Recognition of MafB by an antibody Fv

The target is MafB, a protein from Pseudomonadota, and the sequence used here may represent a single domain of it: MAGGNKSLKIGTQSVEKSTGRTIPNNLKEQLAMEEVKANPQGKTPARIPPMSDTKNGWLAKDGWVKRVQNINKVEIHYIENTRTGEKTDFKFKD

The binder is an antibody Fv, whose starting chains are: VH: QVQLQQPGAEVVKPGASVRLSCKASGYTFTDMYMNWVKQRPGQGLEWIGNIYPGSGNTNHNEKFKSKATLTADTSSSTAYMQLSSLTSDDSAVYYCARVGGSDPGRDYWGQGTTLTVSS VL: DVQMTQSPASLSVSVGETVTITCRASENIFDFVAWYQQKQGKSPQLLVYAASYLAAGVPSRFSGSGSGTQYSLKINSLQSEDFGSYYCQHDDVELSTFGSGTKLEIK

Folding the sequences together gives this model.
Amino acid sequence: MAGGNKSLKIGTQSVEKSTGRTIPNNLKEQLAMEEVKANPQGKTPARIPPMSDTKNGWLAKDGWVKRVQNINKVEIHYIENTRTGEKTDFKFKD
Amino acid sequence: QVQLQQPGAEVVKPGASVRLSCKASGYTFTDMYMNWVKQRPGQGLEWIGNIYPGSGNTNHNEKFKSKATLTADTSSSTAYMQLSSLTSDDSAVYYCARVGGSDPGRDYWGQGTTLTVSS
Amino acid sequence: DVQMTQSPASLSVSVGETVTITCRASENIFDFVAWYQQKQGKSPQLLVYAASYLAAGVPSRFSGSGSGTQYSLKINSLQSEDFGSYYCQHDDVELSTFGSGTKLEIK
């Protein structure tokens, strides 16, 4: 298990930089987020606007894309820089 | 309000290249991907690829990666697709499309350009 | 790369019947499926996006469903204006894939 996977729910999920909810409401959500972080396979939906987060500097023109991955009816979002492979801003979609 | 304007027809000879155009109006051209779609007579739709005009980044269906070159001219709000080494298999209708956005259930499609590759 | 297997290729049915068209994806596509109707000589028109949401102005006799790798478009109480071709699509920015299409003919 990964002490480096943002640690246990209590210890590390609240310290991640994120634009949304990072704290799971139940075990189902906790397991889904752990799976997404361990095996990111998110898709980039064609029908949502390209990245334009100027506050955080996450812009589509710089290689940032939105990723969406559904596990057990839990929808999880993150962003990926396709130039560097960096993945961040993991959050639950409420 | 949003419009994608394409020429109706192009006729070209085998072995040549052609550049198809798609002029956008009614939205900020650099903010959305522009998609290209092929449809041969009596056949289905094939996604060719897209371009993000804000950066020039492109994505391609692997089938078309060597056939189609996607560019954009932001000063004229026009997307271009160049098709090279034309054969009869390239005779088709070619659409440009901007899909989704702030309303994910709303698409805008050009009327399509009919390309005929004829000797 | 994602492949979409659409069936049936063609269908001849009467007005008032119910039609189901299916698409199978080669991998989980997380409900990122659109359905289109295309009339002869016209651009495709969006019917359904994100597997189950109707596009604006689409009659309620159309519905989409599915998850994972299996998706369907259903047309209840078919109308004469529903003839034409139908396509599913996995619509992702990096790779989009259309199904092969279904030609719907009204008896």

The site centers on a MafB loop running from Q41 to P50, flanked by helical A60 and K61, strand residues from V65 to N70, and loop residues T82 and R83. It mixes basic side chains with small nonpolar surfaces and exposed backbone. Binder residues carry the prefix VH or VL, and unprefixed residues belong to MafB. Numbering is sequential along each chain and follows no antibody scheme.

Every structure and every effect on binding described here comes from computation, not experiment. Each candidate is compared with the baseline, the best design up to that point, which is initially the starting Fv.

The first candidate, VL F32L + A34V + Y49R, is predicted to weaken binding. In CDR-L1, VL L32 keeps the phenylalanine's contacts with K43 and P45 but not V68, while VL V34 presses on R47, which alanine only grazed. In the framework, VL R49 replaces a tyrosine lying against R47. Crowding or charge repulsion around R47 could be responsible, although the edits are not separated. VH P104 also loses its backbone hydrogen bond to R47. The baseline stands.

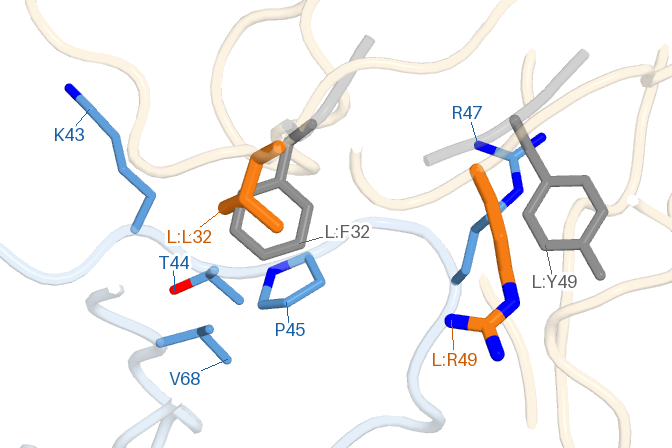
VL F32L and Y49R with MafB K43, T44, P45, R47 and V68; in the close-ups, old side chains are gray, new ones orange and target residues blue. Only one of the repeated predictions is pictured each time, with dashes for its possible hydrogen bonds; a bond that most other predictions lack is treated as absent in the text.

VL F32L alone is predicted to strengthen binding. Leucine again touches K43 and P45 and gives up V68. A lost contact does not explain a gain, but a smaller, nonaromatic side chain may fit more comfortably against the loop. The result also suggests that the preceding setback came from one or both of the accompanying edits. This candidate becomes the baseline.

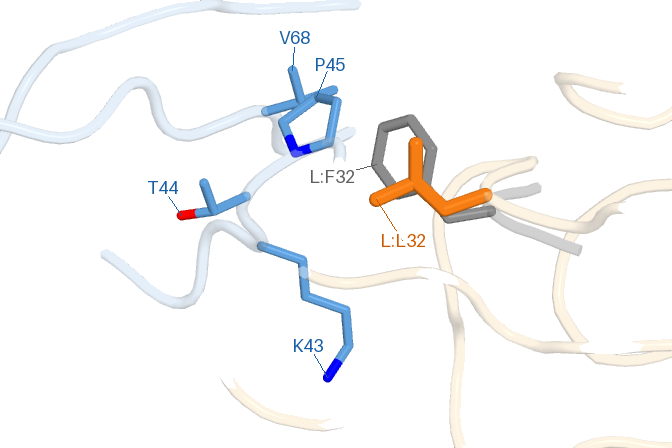
VL F32L with MafB K43, T44, P45 and V68.

With VH D31E + VH P104K + VL D92E, predicted binding is essentially unchanged. VH position 31 stays at the fringe of P50. In CDR-H3, VH K104 rests against I48, giving up the proline's packing and backbone hydrogen bond with R47. In CDR-L3, the longer VL E92 preserves the contacts with T44 and also reaches K43. Gains and losses may cancel, and the edits are not kept.

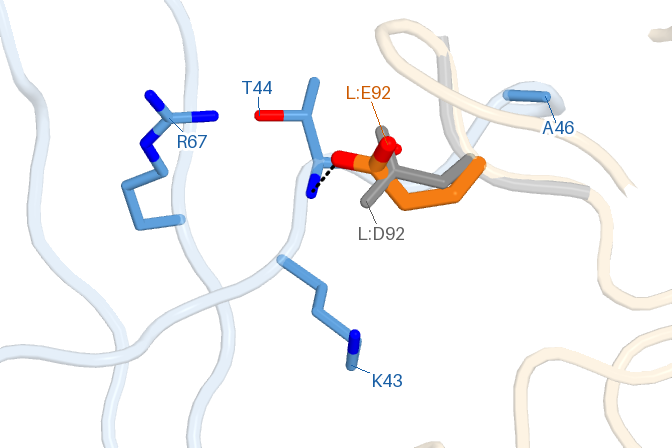
VL D92E with MafB K43, T44, A46 and R67.

VH Y52Q is predicted to weaken binding. The CDR-H2 tyrosine spans P50, A60 and K61, whereas glutamine reaches only P50. A broad ring can cover proline, alanine and the hydrocarbon part of lysine together, and a narrow polar side chain is probably a poor substitute. Tyrosine stays.

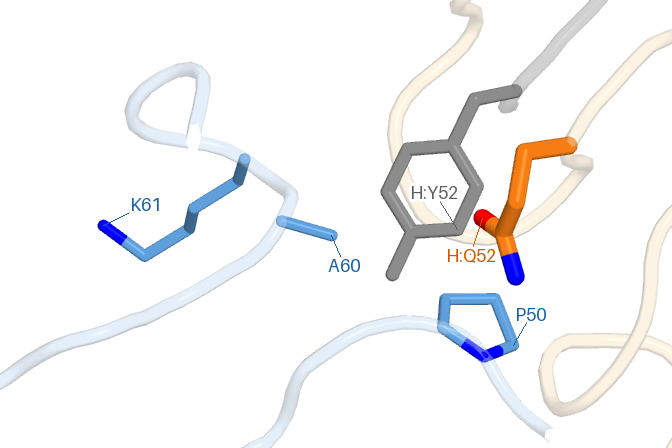
VH Y52Q with MafB P50, A60 and K61.

For VL Y49F, the prediction is no appreciable change in binding. Phenylalanine lies against R47 as tyrosine does, which suggests that the hydroxyl adds little to this framework contact. The baseline keeps its tyrosine.

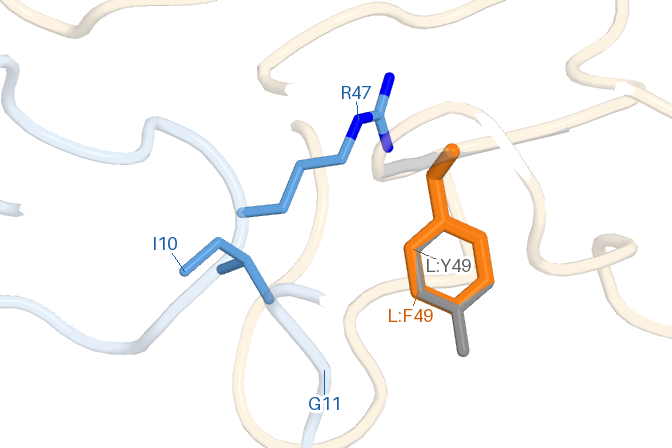
VL Y49F with MafB I10, G11 and R47, the old binder laid onto the new pose.

VH G101S is predicted to weaken binding. The CDR-H3 glycine forms a hydrogen bond with R47, backbone to backbone. Serine loses it and touches I48 and P49 instead, while VH P104 no longer packs against R47. Glycine's small size and conformational freedom probably let the two backbones meet, so even a modest side chain can interfere. The edit is dropped.

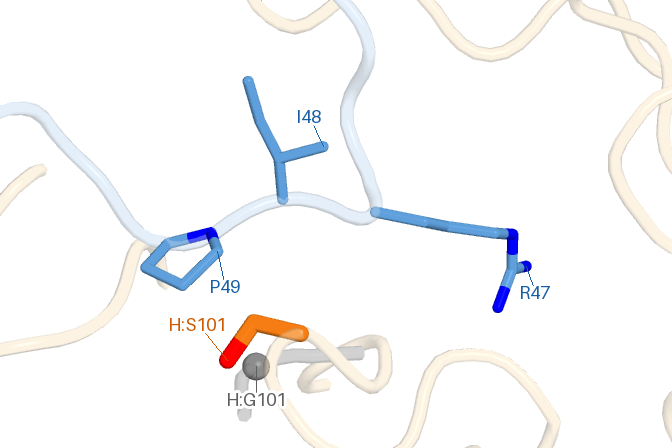
VH G101S with MafB R47, I48 and P49.

A large loss of binding is predicted for VH S55T + VL F30D + VL V93I. VH T55 still touches K61, and VL I93 preserves the valine's contacts with T44 and A46. The conspicuous difference is in CDR-L1, where VL F30 covers K43, V68, Q69 and N70, but aspartate offers only a hydrogen bond to the N70 backbone. VL D92 also loses its hydrogen bond to the T44 backbone. Removing the ring is the likeliest cause, though it is not tested alone. None of the edits is retained.

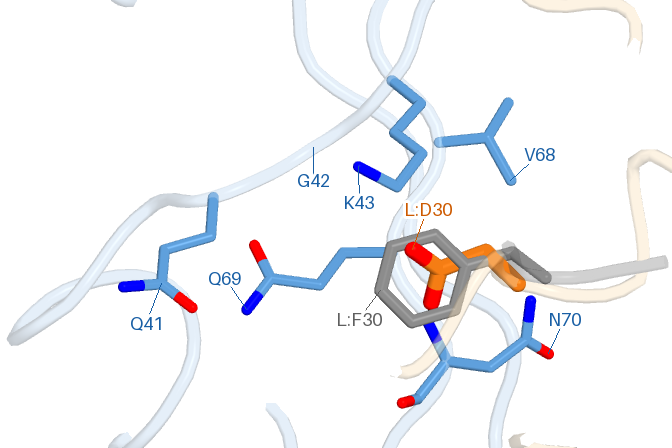
VL F30D with MafB Q41, G42, K43, V68, Q69 and N70.

VL I29W leaves predicted binding about where it was. Like isoleucine, tryptophan at this CDR-L1 position only brushes K43, so its extra bulk supplies little new interface. Nearby, VL D91 gains packing with A46 and VL D92 loses packing with T44. The baseline is unchanged.

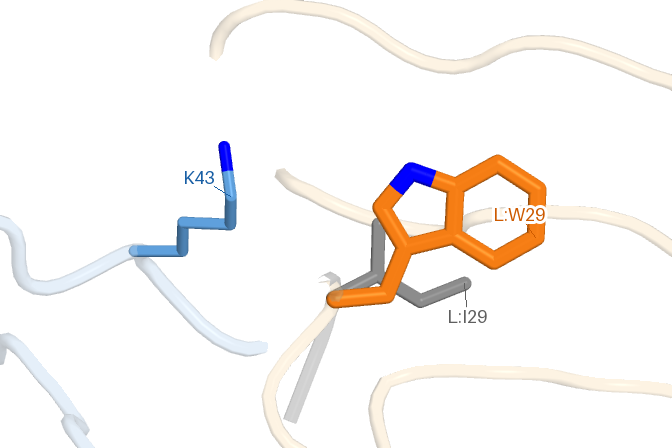
VL I29W with MafB K43.

The combination VH Y52W + VH P104I + VL F30D is predicted to weaken binding. VH W52 covers the same residues as tyrosine, and VH I104 packs against R47 without the proline's backbone hydrogen bond. VL D30 again bonds to the N70 backbone and this time forms a salt bridge with K43, but the ring's broad packing is gone. VL D92 loses its hold on T44, and VH S55 leaves K61. The causes remain entangled, yet both candidates carrying VL F30D suggest that polar contacts replace this ring poorly. The candidate is set aside.

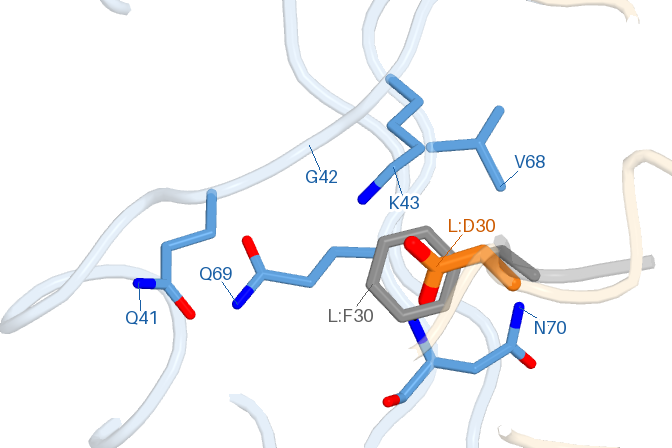
VL F30D with MafB Q41, G42, K43, V68, Q69 and N70.

VH D31I has no clear effect on predicted binding. Aspartate and isoleucine both sit at the very edge of P50, so this CDR-H1 position seems too peripheral for charge or hydrophobicity to matter much. Aspartate remains.

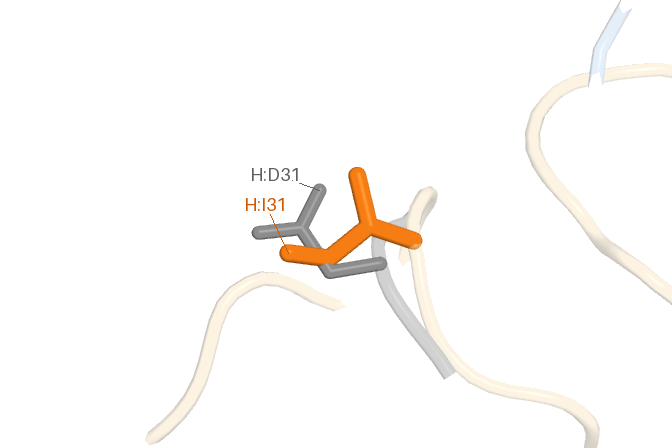
VH D31I, with no MafB residue close enough to be drawn.

Predicted binding also holds steady with VH D31E + Y33F + S55P. VH E31 merely skims P49 and P50, VH F33 keeps the tyrosine's contact with P50, and VH P55 keeps the serine's contact with K61. A new hydrogen bond from VH N57 to the A60 backbone and new packing of VH M32 on I48 bring no evident net benefit. The edits are not carried forward.

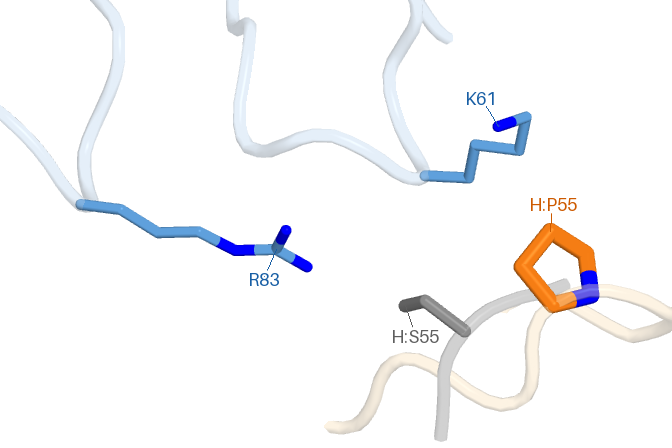
VH S55P with MafB K61 and R83.

VL L32V + V93L + E94Q is predicted to strengthen binding. VL V32 withdraws from K43 and rests on P45 alone. In CDR-L3, VL L93 maintains the backbone hydrogen bond with T44 and the packing on T44 and A46, while VL Q94 replaces a salt bridge to R67 with a neutral hydrogen bond. VH P104 loses its backbone hydrogen bond to R47. These contacts do not readily explain the gain. A better steric fit or a lower cost of burying charge is possible, but no single edit can be credited. All three enter the baseline.

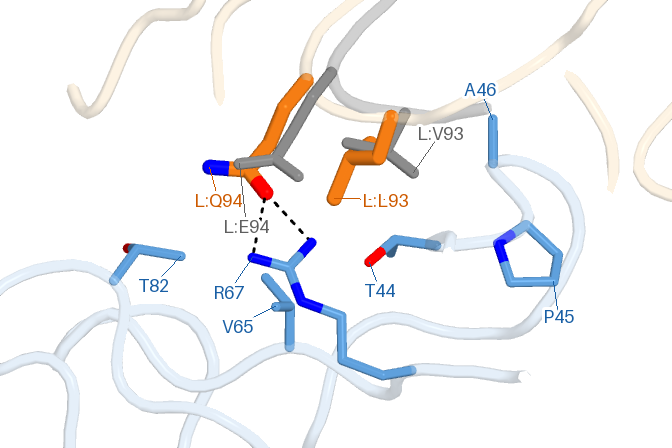
VL V93L and E94Q with MafB T44, P45, A46, V65, R67 and T82.

VL V32F, which restores the starting residue, is predicted to weaken binding. The ring once more reaches K43 and V68 as well as P45, and VH P104 recovers its hydrogen bond to R47, but VH V99 loses contact with A46. Phenylalanine has now compared unfavorably with both leucine and valine in single edits. Its bulk may keep the MafB loop from settling between the chains, despite its wider reach. Valine stays.

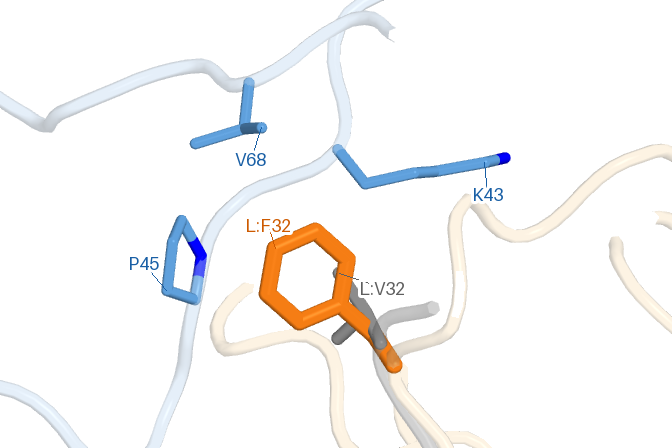
VL V32F with MafB K43, P45 and V68.

Weaker binding is predicted for VH N57Y + V99A + G101R. In CDR-H2, VH N57 hydrogen bonds to R83 in the current baseline, whereas tyrosine only grazes T82. In CDR-H3, the shorter VH A99 keeps R47 but loses A46, and VH R101 forfeits the backbone bond to R47 while scarcely reaching P49. Any of these losses could contribute. As with serine at VH 101, replacing glycine also coincides with VH P104 leaving R47. The baseline holds.

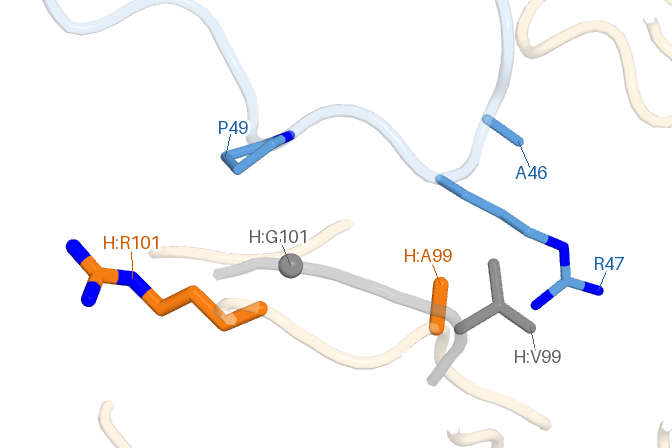
VH V99A and G101R with MafB A46, R47 and P49.

VL D91W is predicted to weaken binding severely. The CDR-L3 aspartate pairs its backbone with A46 and forms a salt bridge with R47. With tryptophan, the complex cannot be modelled reliably, so no new contacts can be described. Removing the charge and adding a large ring at the center of the site plausibly disrupts the fit. The edit is discarded.

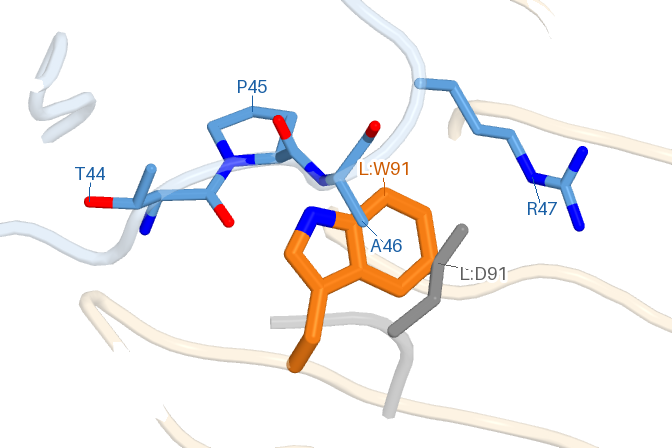
VL D91W with MafB T44, P45, A46 and R47, the variant laid onto the earlier design's pose.

The best design overall differs from the start by VL F32V + V93L + E94Q. It is predicted to bind far more strongly, with a confidently modelled interface, and its chains are: VH: QVQLQQPGAEVVKPGASVRLSCKASGYTFTDMYMNWVKQRPGQGLEWIGNIYPGSGNTNHNEKFKSKATLTADTSSSTAYMQLSSLTSDDSAVYYCARVGGSDPGRDYWGQGTTLTVSS VL: DVQMTQSPASLSVSVGETVTITCRASENIFDVVAWYQQKQGKSPQLLVYAASYLAAGVPSRFSGSGSGTQYSLKINSLQSEDFGSYYCQHDDLQLSTFGSGTKLEIK

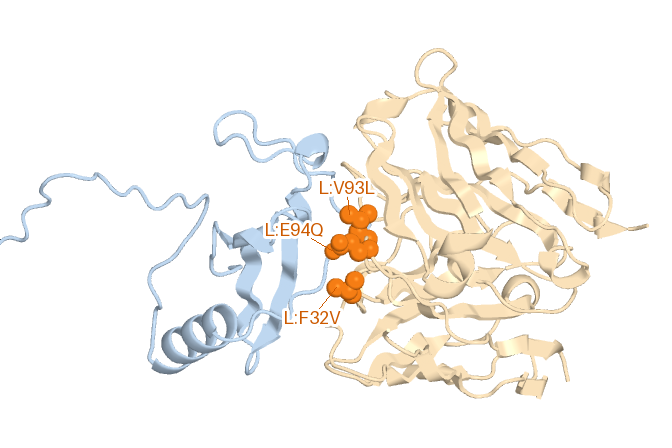
The whole final complex, with MafB pale blue, the binder pale orange and side chains that differ from the start as orange spheres.

The predictions favor a binder that encloses R47 and follows the backbone of its loop. VL D91 and VH D107 supply negative charge, VL Y36 a hydrogen bond, and VH V99, VL L46 and a ring at VL 49 the surrounding packing, although not all are tested individually. Glycine at VH 101 preserves the backbone pairing with R47, while VL D91 and L93 pair with A46 and T44.

On the flanks, the predictions favor aromatic side chains at VH 52, over P50, A60 and K61, and, less certainly, at VL 30, over K43 and V68 to N70. Against P45, VL 32 does better with leucine or valine than with phenylalanine. Neutral glutamine at VL 94 is compatible with R67, and VH 31 and VL 29 appear tolerant. The changes to avoid are bulk in place of the VL 91 aspartate, a side chain at VH 101, polar replacements for the flanking rings, and probably added crowding or positive charge beside R47.